The target is the sigma 54 modulation protein / S30EA ribosomal protein from unclassified Candidatus Accumulibacter.

Target sequence: MRMKIQIQIQVISLPRAAALRRHASAQIKAALLRFPDIVESVSVQLSDITGPDRGGVDKLCRTVIRFRHSALWLIEELGSDMHQVIDRAANRVQECVSRQASCRPT

Starting antibody Fv, with VH and VL each numbered sequentially: VH: EVQLQQSGAELVKPGASVKLSCKASGYDITFNPMYWVKQRPGQGPEWIGEIFALFDSTKFNEKFKSKATLTVDKSSSTAYIQLSSLTSEDSAVYYCSSFILTSRDNPFYIYWGQGTTLTVSS VL: DVVMTQTPKFLLVSAGDRVTITCKASQSVSNYLAWYQQKPGQSPKLLIYYASNRATGVPDRFTGSGYGTDFTFTISAVQAEDLAVYFCQQLYSLPWTFGGGTKLEIK

Computed backbone of the complex, before any changes:
Amino acid sequence: MRMKIQIQIQVISLPRAAALRRHASAQIKAALLRFPDIVESVSVQLSDITGPDRGGVDKLCRTVIRFRHSALWLIEELGSDMHQVIDRAANRVQECVSRQASCRPT
Amino acid sequence: EVQLQQSGAELVKPGASVKLSCKASGYDITFNPMYWVKQRPGQGPEWIGEIFALFDSTKFNEKFKSKATLTVDKSSSTAYIQLSSLTSEDSAVYYCSSFILTSRDNPFYIYWGQGTTLTVSS
Amino acid sequence: DVVMTQTPKFLLVSAGDRVTITCKASQSVSNYLAWYQQKPGQSPKLLIYYASNRATGVPDRFTGSGYGTDFTFTISAVQAEDLAVYFCQQLYSLPWTFGGGTKLEIK
């Protein structure tokens, strides 16, 4: 029986939140597809950094992966286009998960 | 600024229960696990358990599973640990800690409250 | 539970000395190992995460290394302000267990 992966996407003060949640969810699910049994949960926070003088580089995606062995892994991507930021974050999720699947400790 | 502010010292009698609080500010308390640590003098710290309110999930060190109850009040941004059936072995400093994802210049950070001293004395 | 064996338990050194502290895990924890500093009367402060990465604002004299079961924490030139207890914590599997600590005193 496959265990379900809990995925939560939090969108903070960004327009078109429903579309962003849908895109992030789809990208995270795709990143996890080949490794259904090693991840317990993925938390994603999408935000706009309202700091001084960032130019157009102000979109942040923070991702926490909880593995079933209970280890945590943090991935952060920053950029000017939230869809591109999400896509880069998902690629790093896939790389992280595939490494953990290949390098299981005893 | 992220802060975890814990409640004041407690002096209680054996057999009682006590509820300690940890108020989070500067981030969403539900987005990350909040965990609790017991530290007695001359001993290494012990991880008690965690609550991950976003997923309505708790996990415990088996040693503390019947001793501790963890809750979060989202509206007040406060986590709680309740310790039951107190004995002198429960006398310690108790810390809350959180894994925080709110700073762009510090993408992985574990924060600690200042600790609450619990003394169980007859 | 993963047992973290930390040595030494106590160090008395002079300012400028190099300090080395080790933690050994009873089973592999990959690189999921943190090092903390706890000054008297204070809560723990994170120094090193993922075995070798310095937390923001932590001076270059603090370093960590290791993978799997054997981990080393080094202070390259101890300063008076480094008086503290130091301990490791594995963050690989629950419960997240700590080393017993090393008390560092400076002459």
């Amino acid at each position: 029986m496959r265990m379900k992966i809990q995925i939560q996407i939090q969108v903070i003060s960004l327009p078109r939140a429903a579309a962003l949640r849908r895109h992030a969810s789809a990208q995270i699910k795709a990143a996890l597809l080949r490794f259904p049994d090693i991840v317990e949960s993925v938390s994603v926070q999408l935000s706009d950094i309202t700091g001084p003088d960032r130019g157009g580089v102000d979109k942040l995606c923070r991702t926490v992966i909880r593995f079933r062995h209970s280890a945590l892994w943090l991935i952060e991507e920053l950029g000017s286009d939230m869809h591109q930021v999400i896509d880069r974050a998902a690629n790093r999720v896939q790389e992280c998960v595939s490494r953990q699947a290949s390098c299981r400790p005893t | 600024e992220v802060q975890l502010q814990q409640s004041g010292a407690e002096l209680v009698k054996p057999g009682a229960s006590v509820k300690l609080s940890c108020k989070a500010s500067g981030y969403d308390i539900t987005f990350n696990p909040m965990y609790w640590v017991k530290q007695r003098p001359g001993q290494g710290p012990e991880w008690i358990g965690e609550i991950f309110a976003l997923f309505d999930s708790t996990k415990f060190n088996e040693k503390f599973k019947s001793k501790a109850t963890l809750t979060v009040d989202k509206s007040s941004s406060t986590a709680y640990i309740q310790l039951s059936s107190l004995t002198s072995e429960d006398s310690a400093v108790y810390y809350c800690s959180s894994f925080i994802l709110t700073s762009r210049d510090n993408p992985f950070y574990i924060y600690w409250g200042q600790g609450t001293t619990l003394t169980v004395s007859s | 539970d993963v047992v973290m064996t930390q040595t030494p338990k106590f160090l008395l050194v002079s300012a400028g000395d190099r300090v080395t502290i080790t933690c050994k895990a009873s089973q592999s924890v990959s690189n999921y190992l943190a090092w903390y500093q706890q000054k008297p009367g204070q809560s723990p402060k994170l120094l090193i995460y993922y075995a070798s990465n310095r937390a923001t604002g932590v001076p270059d004299r603090f370093t960590g290394s290791g993978y799997g079961t054997d981990f080393t924490f080094t202070i390259s030139a101890v300063q008076a302000e480094d008086l503290a207890v130091y301990f490791c914590q594995q963050l690989y599997s629950l419960p997240w267990t700590f080393g017993g600590g090393t008390k560092l005193e400076i002459k």

All structures and binding outcomes here are computed predictions, not measurements.

The VL W96F mutant is predicted to bind more avidly than the starting design. Tryptophan at this CDR-L3 position only grazes target Arg66 and Ser70, whereas phenylalanine settles against Ser70, suggesting that the smaller ring fits better. This becomes the working design.

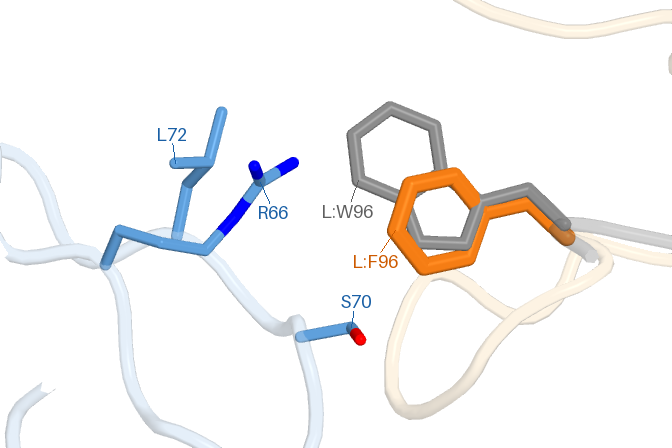
VL W96F with target Arg66, Ser70 and Leu72, showing the old side chain in gray, the new in orange and the target residues in blue. Throughout, dashed lines are the polar contacts of just the one model drawn; a bond that most other predictions lack is treated as absent in the text.

The VH R104S mutant is predicted to bind about as well as the working design. The CDR-H3 arginine brushes target Thr50 and Arg54, and serine just reaches target Glu76, while VH Phe99 loses contact with target Leu74. The long, charged side chain seems to add little. The replacement is not kept.

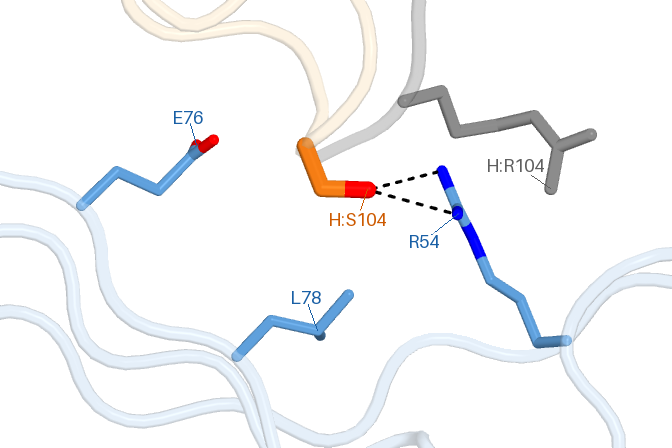
VH R104S with target Arg54, Glu76 and Leu78, the old binder laid onto the new pose.

With VH D28F+F31N, predicted binding goes down. In CDR-H1, Asp28 hydrogen-bonds to target Gln10, and Phe31 lies across target Ser43, Val44 and Gln45. VH Asn31 takes over the hydrogen bond, but Phe28 finds no steady partner. Losing aromatic cover of the strand may be the cost, though neither replacement is tested alone. Both are dropped.

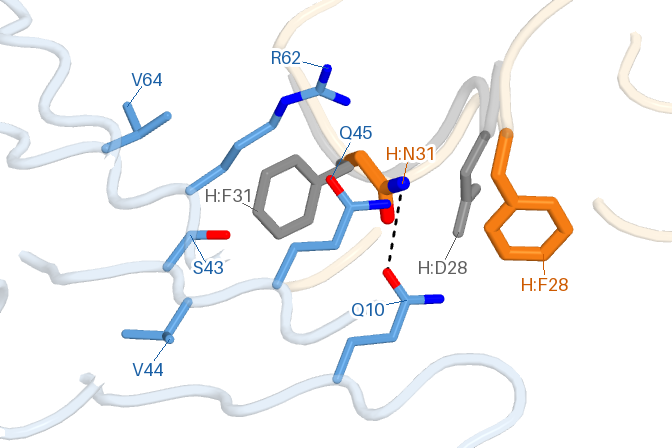
VH D28F+F31N with target Gln10, Ser43, Val44 and Gln45.

The VH F108Y mutant is expected to bind more avidly than the working design. This CDR-H3 ring still rests on target Leu74, and the added hydroxyl hydrogen-bonds to that residue's backbone, probably anchoring the loop to the strand. VL Tyr50 loses its own bond to that backbone, while VH Phe31 gains contact with target Arg62 and VH Arg104 with target Leu78. The replacement is carried forward.

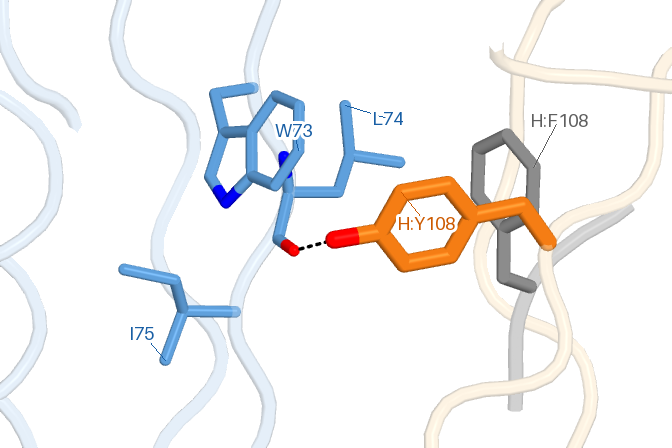
VH F108Y with target Trp73, Leu74 and Ile75.

The VH P33Q+E50Q mutant is predicted to bind far worse. It removes the contact of CDR-H1 Pro33 with target Leu72 and the charge that pairs CDR-H2 Glu50 with target Arg66. The mutant cannot be placed reliably on the target, so the glutamines' contacts are unknown, as is each one's share of the loss. The working design stands.

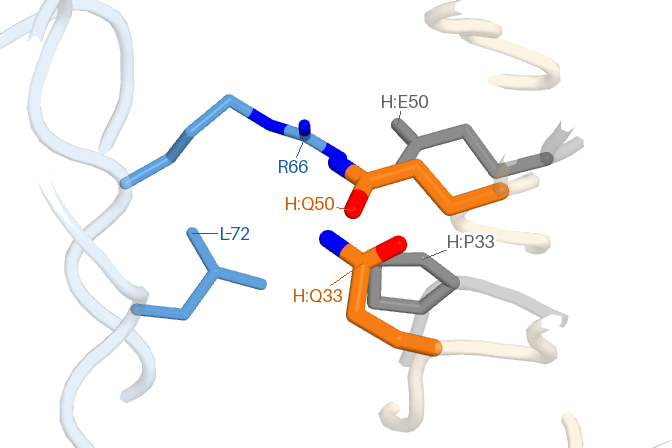
VH P33Q+E50Q with target Arg66 and Leu72.

With VH E50G + VL F96Y, predicted binding falls sharply. Glycine cannot form the salt bridge to target Arg66, and tyrosine adds a hydroxyl to the ring that sat against target Ser70. Again no dependable pose emerges. Loss of the acid is a plausible cause shared with the previous mutant, but the tyrosine may contribute. Neither is kept.

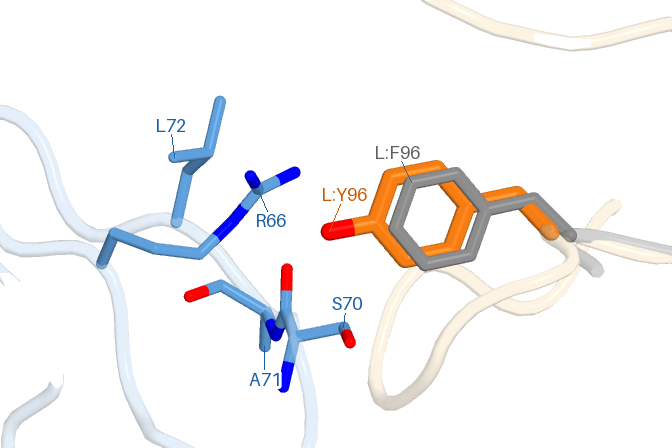
VL F96Y with target Arg66, Ser70, Ala71 and Leu72, the mutant laid onto the earlier design's pose.

The VH E50D + VL F96D mutant is computed to bind far less avidly. The shorter VH Asp50 still pairs with target Arg66, but VL Asp96 makes no lasting contact where phenylalanine met target Ser70. VH Tyr108 loses its hydrogen bond, VH Phe31 leaves target Arg62, and VH Arg104 leaves target Leu78. Keeping the salt bridge is evidently not enough, perhaps because a charge suits the ring's site poorly. The pair is set aside.

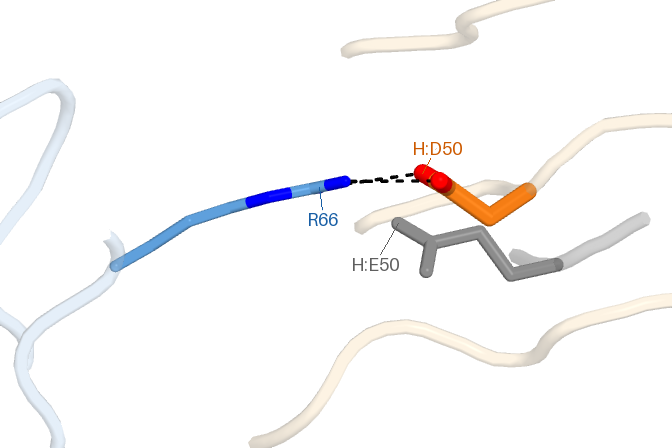
VH E50D with target Arg66.

The VH S103G + VL L94S mutant is expected to bind about as well as the working design. In CDR-H3, serine skims target Glu76, and glycine is similarly marginal near target Arg62 and Glu76. In CDR-L3, leucine's packing against target Ser70 becomes a hydrogen bond, and VL Ser93 gains contact with target His69. These exchanges may balance out, and neither replacement is adopted.

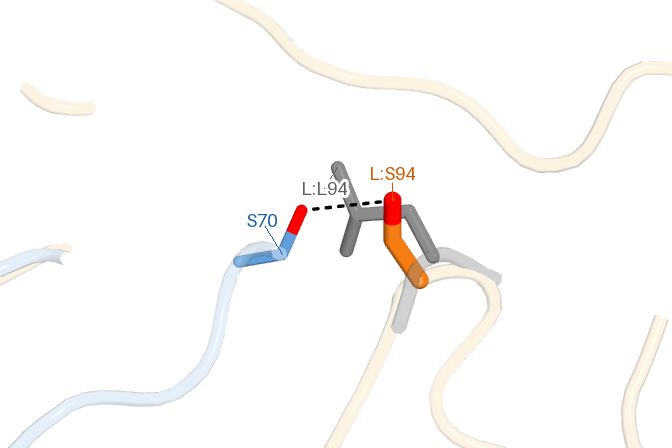
VL L94S with target Ser70.

With VH Y35R, modelled binding goes down. The CDR-H1 tyrosine lightly touches target Arg66 and Leu72, whereas arginine brings a positive charge close to Arg66, probably repelling it. The pose shifts: VH Phe31 leaves target Ser43, Val44 and Val64, while VH Phe52, Leu54 and Phe55 pick up target Leu72, Val64 and Val42, respectively. Tyrosine stays.

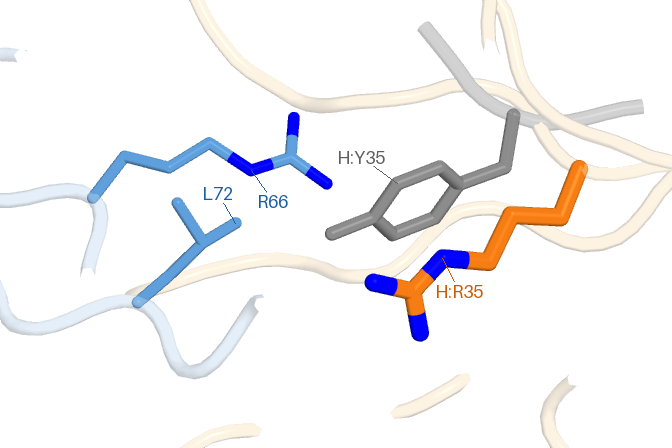
VH Y35R with target Arg66 and Leu72.

The VH R104S mutant, now made with VH Tyr108 present, is expected to bind about as well as the working design. Here arginine lies against target Leu78 and hydrogen-bonds through its backbone to target Glu76. Serine only grazes Glu76, but VL Tyr50 regains its bond to the target Leu74 backbone, which may compensate. The working design is unchanged.

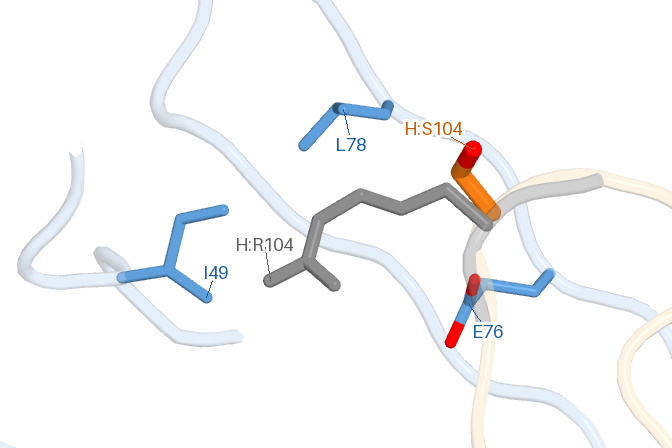
VH R104S with target Ile49, Glu76 and Leu78.

The VL Y32V mutant is predicted to bind far worse. The CDR-L1 tyrosine spans target His69, Ala71 and Trp73 and hydrogen-bonds to target Gln100. Valine keeps only the Trp73 contact, apparently too short to cover the patch. VH Tyr108 also loses its hydrogen bond, and VH Phe31 its contact with target Arg62. Tyrosine is retained.

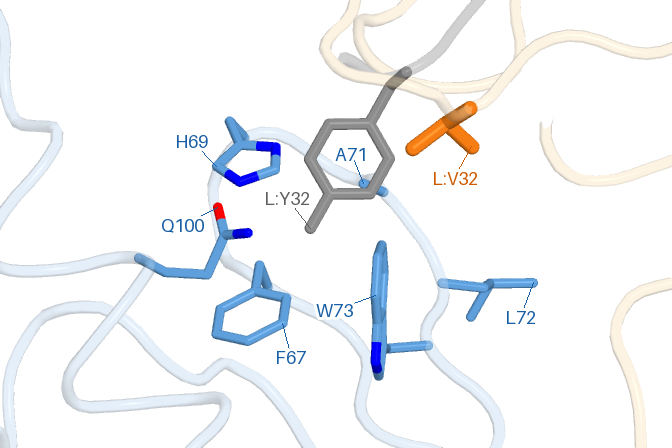
VL Y32V with target His69, Ala71, Trp73 and Gln100.

With VH R104S+P107G, predicted binding goes up. VH Ser104 gives up arginine's contacts with target Glu76 and Leu78 and only brushes target Arg62. Neither proline nor glycine at VH position 107 steadily touches the target. The gains lie elsewhere in CDR-H3: the Leu101 backbone hydrogen-bonds to target Arg62, and Ser103 bonds to target Glu76 through both backbone and side chain. Since R104S alone changes little, glycine probably lets the loop settle differently, perhaps with the serine's help. Both replacements join the working design.

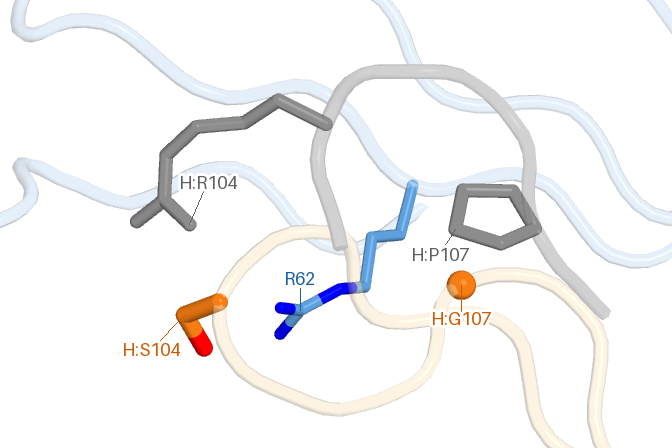
VH R104S+P107G with target Arg62, the old binder laid onto the new pose.

The VH D28F+Y108F mutant is predicted to bind far less avidly. VH Phe28 trades aspartate's faint contacts with target Gln10 and Gln45 for packing against target Ile12. VH Phe108 stays on target Leu74 but cannot bond to its backbone, and VH Ser103 loses both bonds to target Glu76. New contacts of VH Phe99 with target Leu72 and VH Leu101 with target Arg62 do not make up the difference. The lost hydrogen bonds may explain the drop, although D28F could share the blame. Neither is kept.

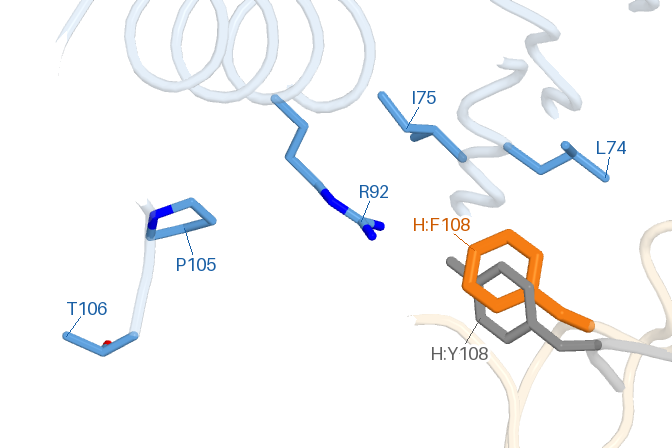
VH Y108F with target Leu74, Ile75 and Arg92.

The VL Y50V mutant is expected to bind far worse. The CDR-L2 tyrosine leans on target Trp73 and hydrogen-bonds to the backbone of target Leu72 and Leu74. Valine preserves only the packing, suggesting that the hydroxyl and its reach matter. VH Ser103 also loses a bond to target Glu76, though VH Phe99 meets target Leu72 and VH Asn106 bonds to target Arg92. The replacement is dropped.

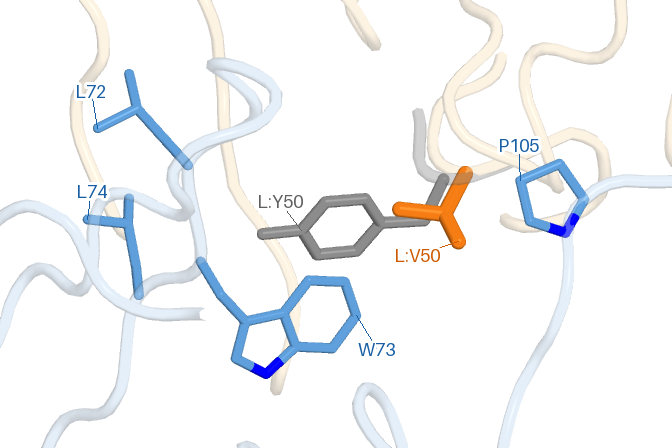
VL Y50V with target Leu72, Trp73 and Leu74.

With VH Y35H, computed binding goes down. Tyrosine's glancing contact with target Leu72 disappears, histidine makes no steady one, and VH Ser103 loses a bond to target Glu76. These small changes do not fully explain the result. As arginine also fares worse here, tyrosine may help shape the antibody's binding surface, and it stays.

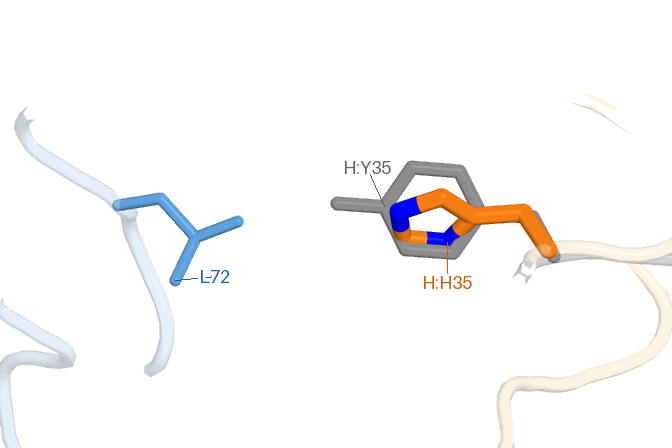
VH Y35H with target Leu72.

The best design overall carries VL W96F and VH R104S+P107G+F108Y. It is predicted to bind far better than the starting design, with a confidently modelled interface.

Final sequences: VH: EVQLQQSGAELVKPGASVKLSCKASGYDITFNPMYWVKQRPGQGPEWIGEIFALFDSTKFNEKFKSKATLTVDKSSSTAYIQLSSLTSEDSAVYYCSSFILTSSDNGYYIYWGQGTTLTVSS VL: DVVMTQTPKFLLVSAGDRVTITCKASQSVSNYLAWYQQKPGQSPKLLIYYASNRATGVPDRFTGSGYGTDFTFTISAVQAEDLAVYFCQQLYSLPFTFGGGTKLEIK

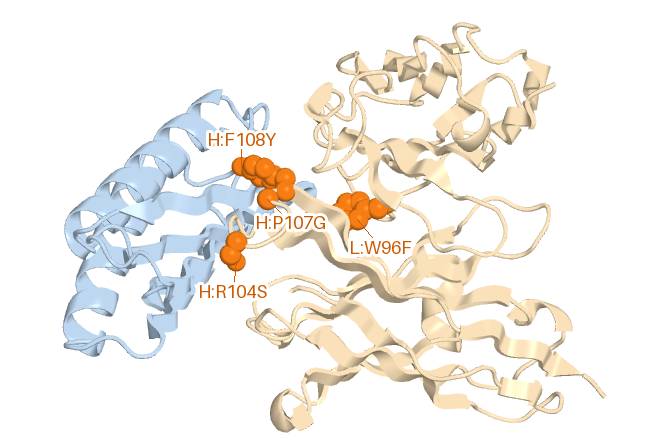
The whole final complex, with the target pale blue, the binder pale orange and side chains that differ from the start as orange spheres.

The predictions favor a binder that covers the target from His69 to Glu76 with aromatic rings and hydrogen-bonds to its backbone. That means tyrosine at VL 32, VL 50 and VH 108, and phenylalanine over tryptophan at VL 96. In CDR-H3, they favor Gly107 together with Ser104, with Leu101 and Thr102 bonding to target Arg62 and Ser103 to target Glu76. On the neighboring strands, they support keeping VH Phe31 over target Ser43 to Gln45 and VH Glu50 opposite target Arg66, although both are changed only in double mutants. VH Leu54, Phe55 and Lys59 and VL Tyr92 also contact the target but remain untested.

VH 104 tolerates arginine or serine, and VL 94 appears to accept leucine or serine. The predictions disfavor shrinking the VL tyrosines at 32 and 50, replacing VH Tyr35 despite its slight contacts, and, by inference, adding positive charge beside target Arg66.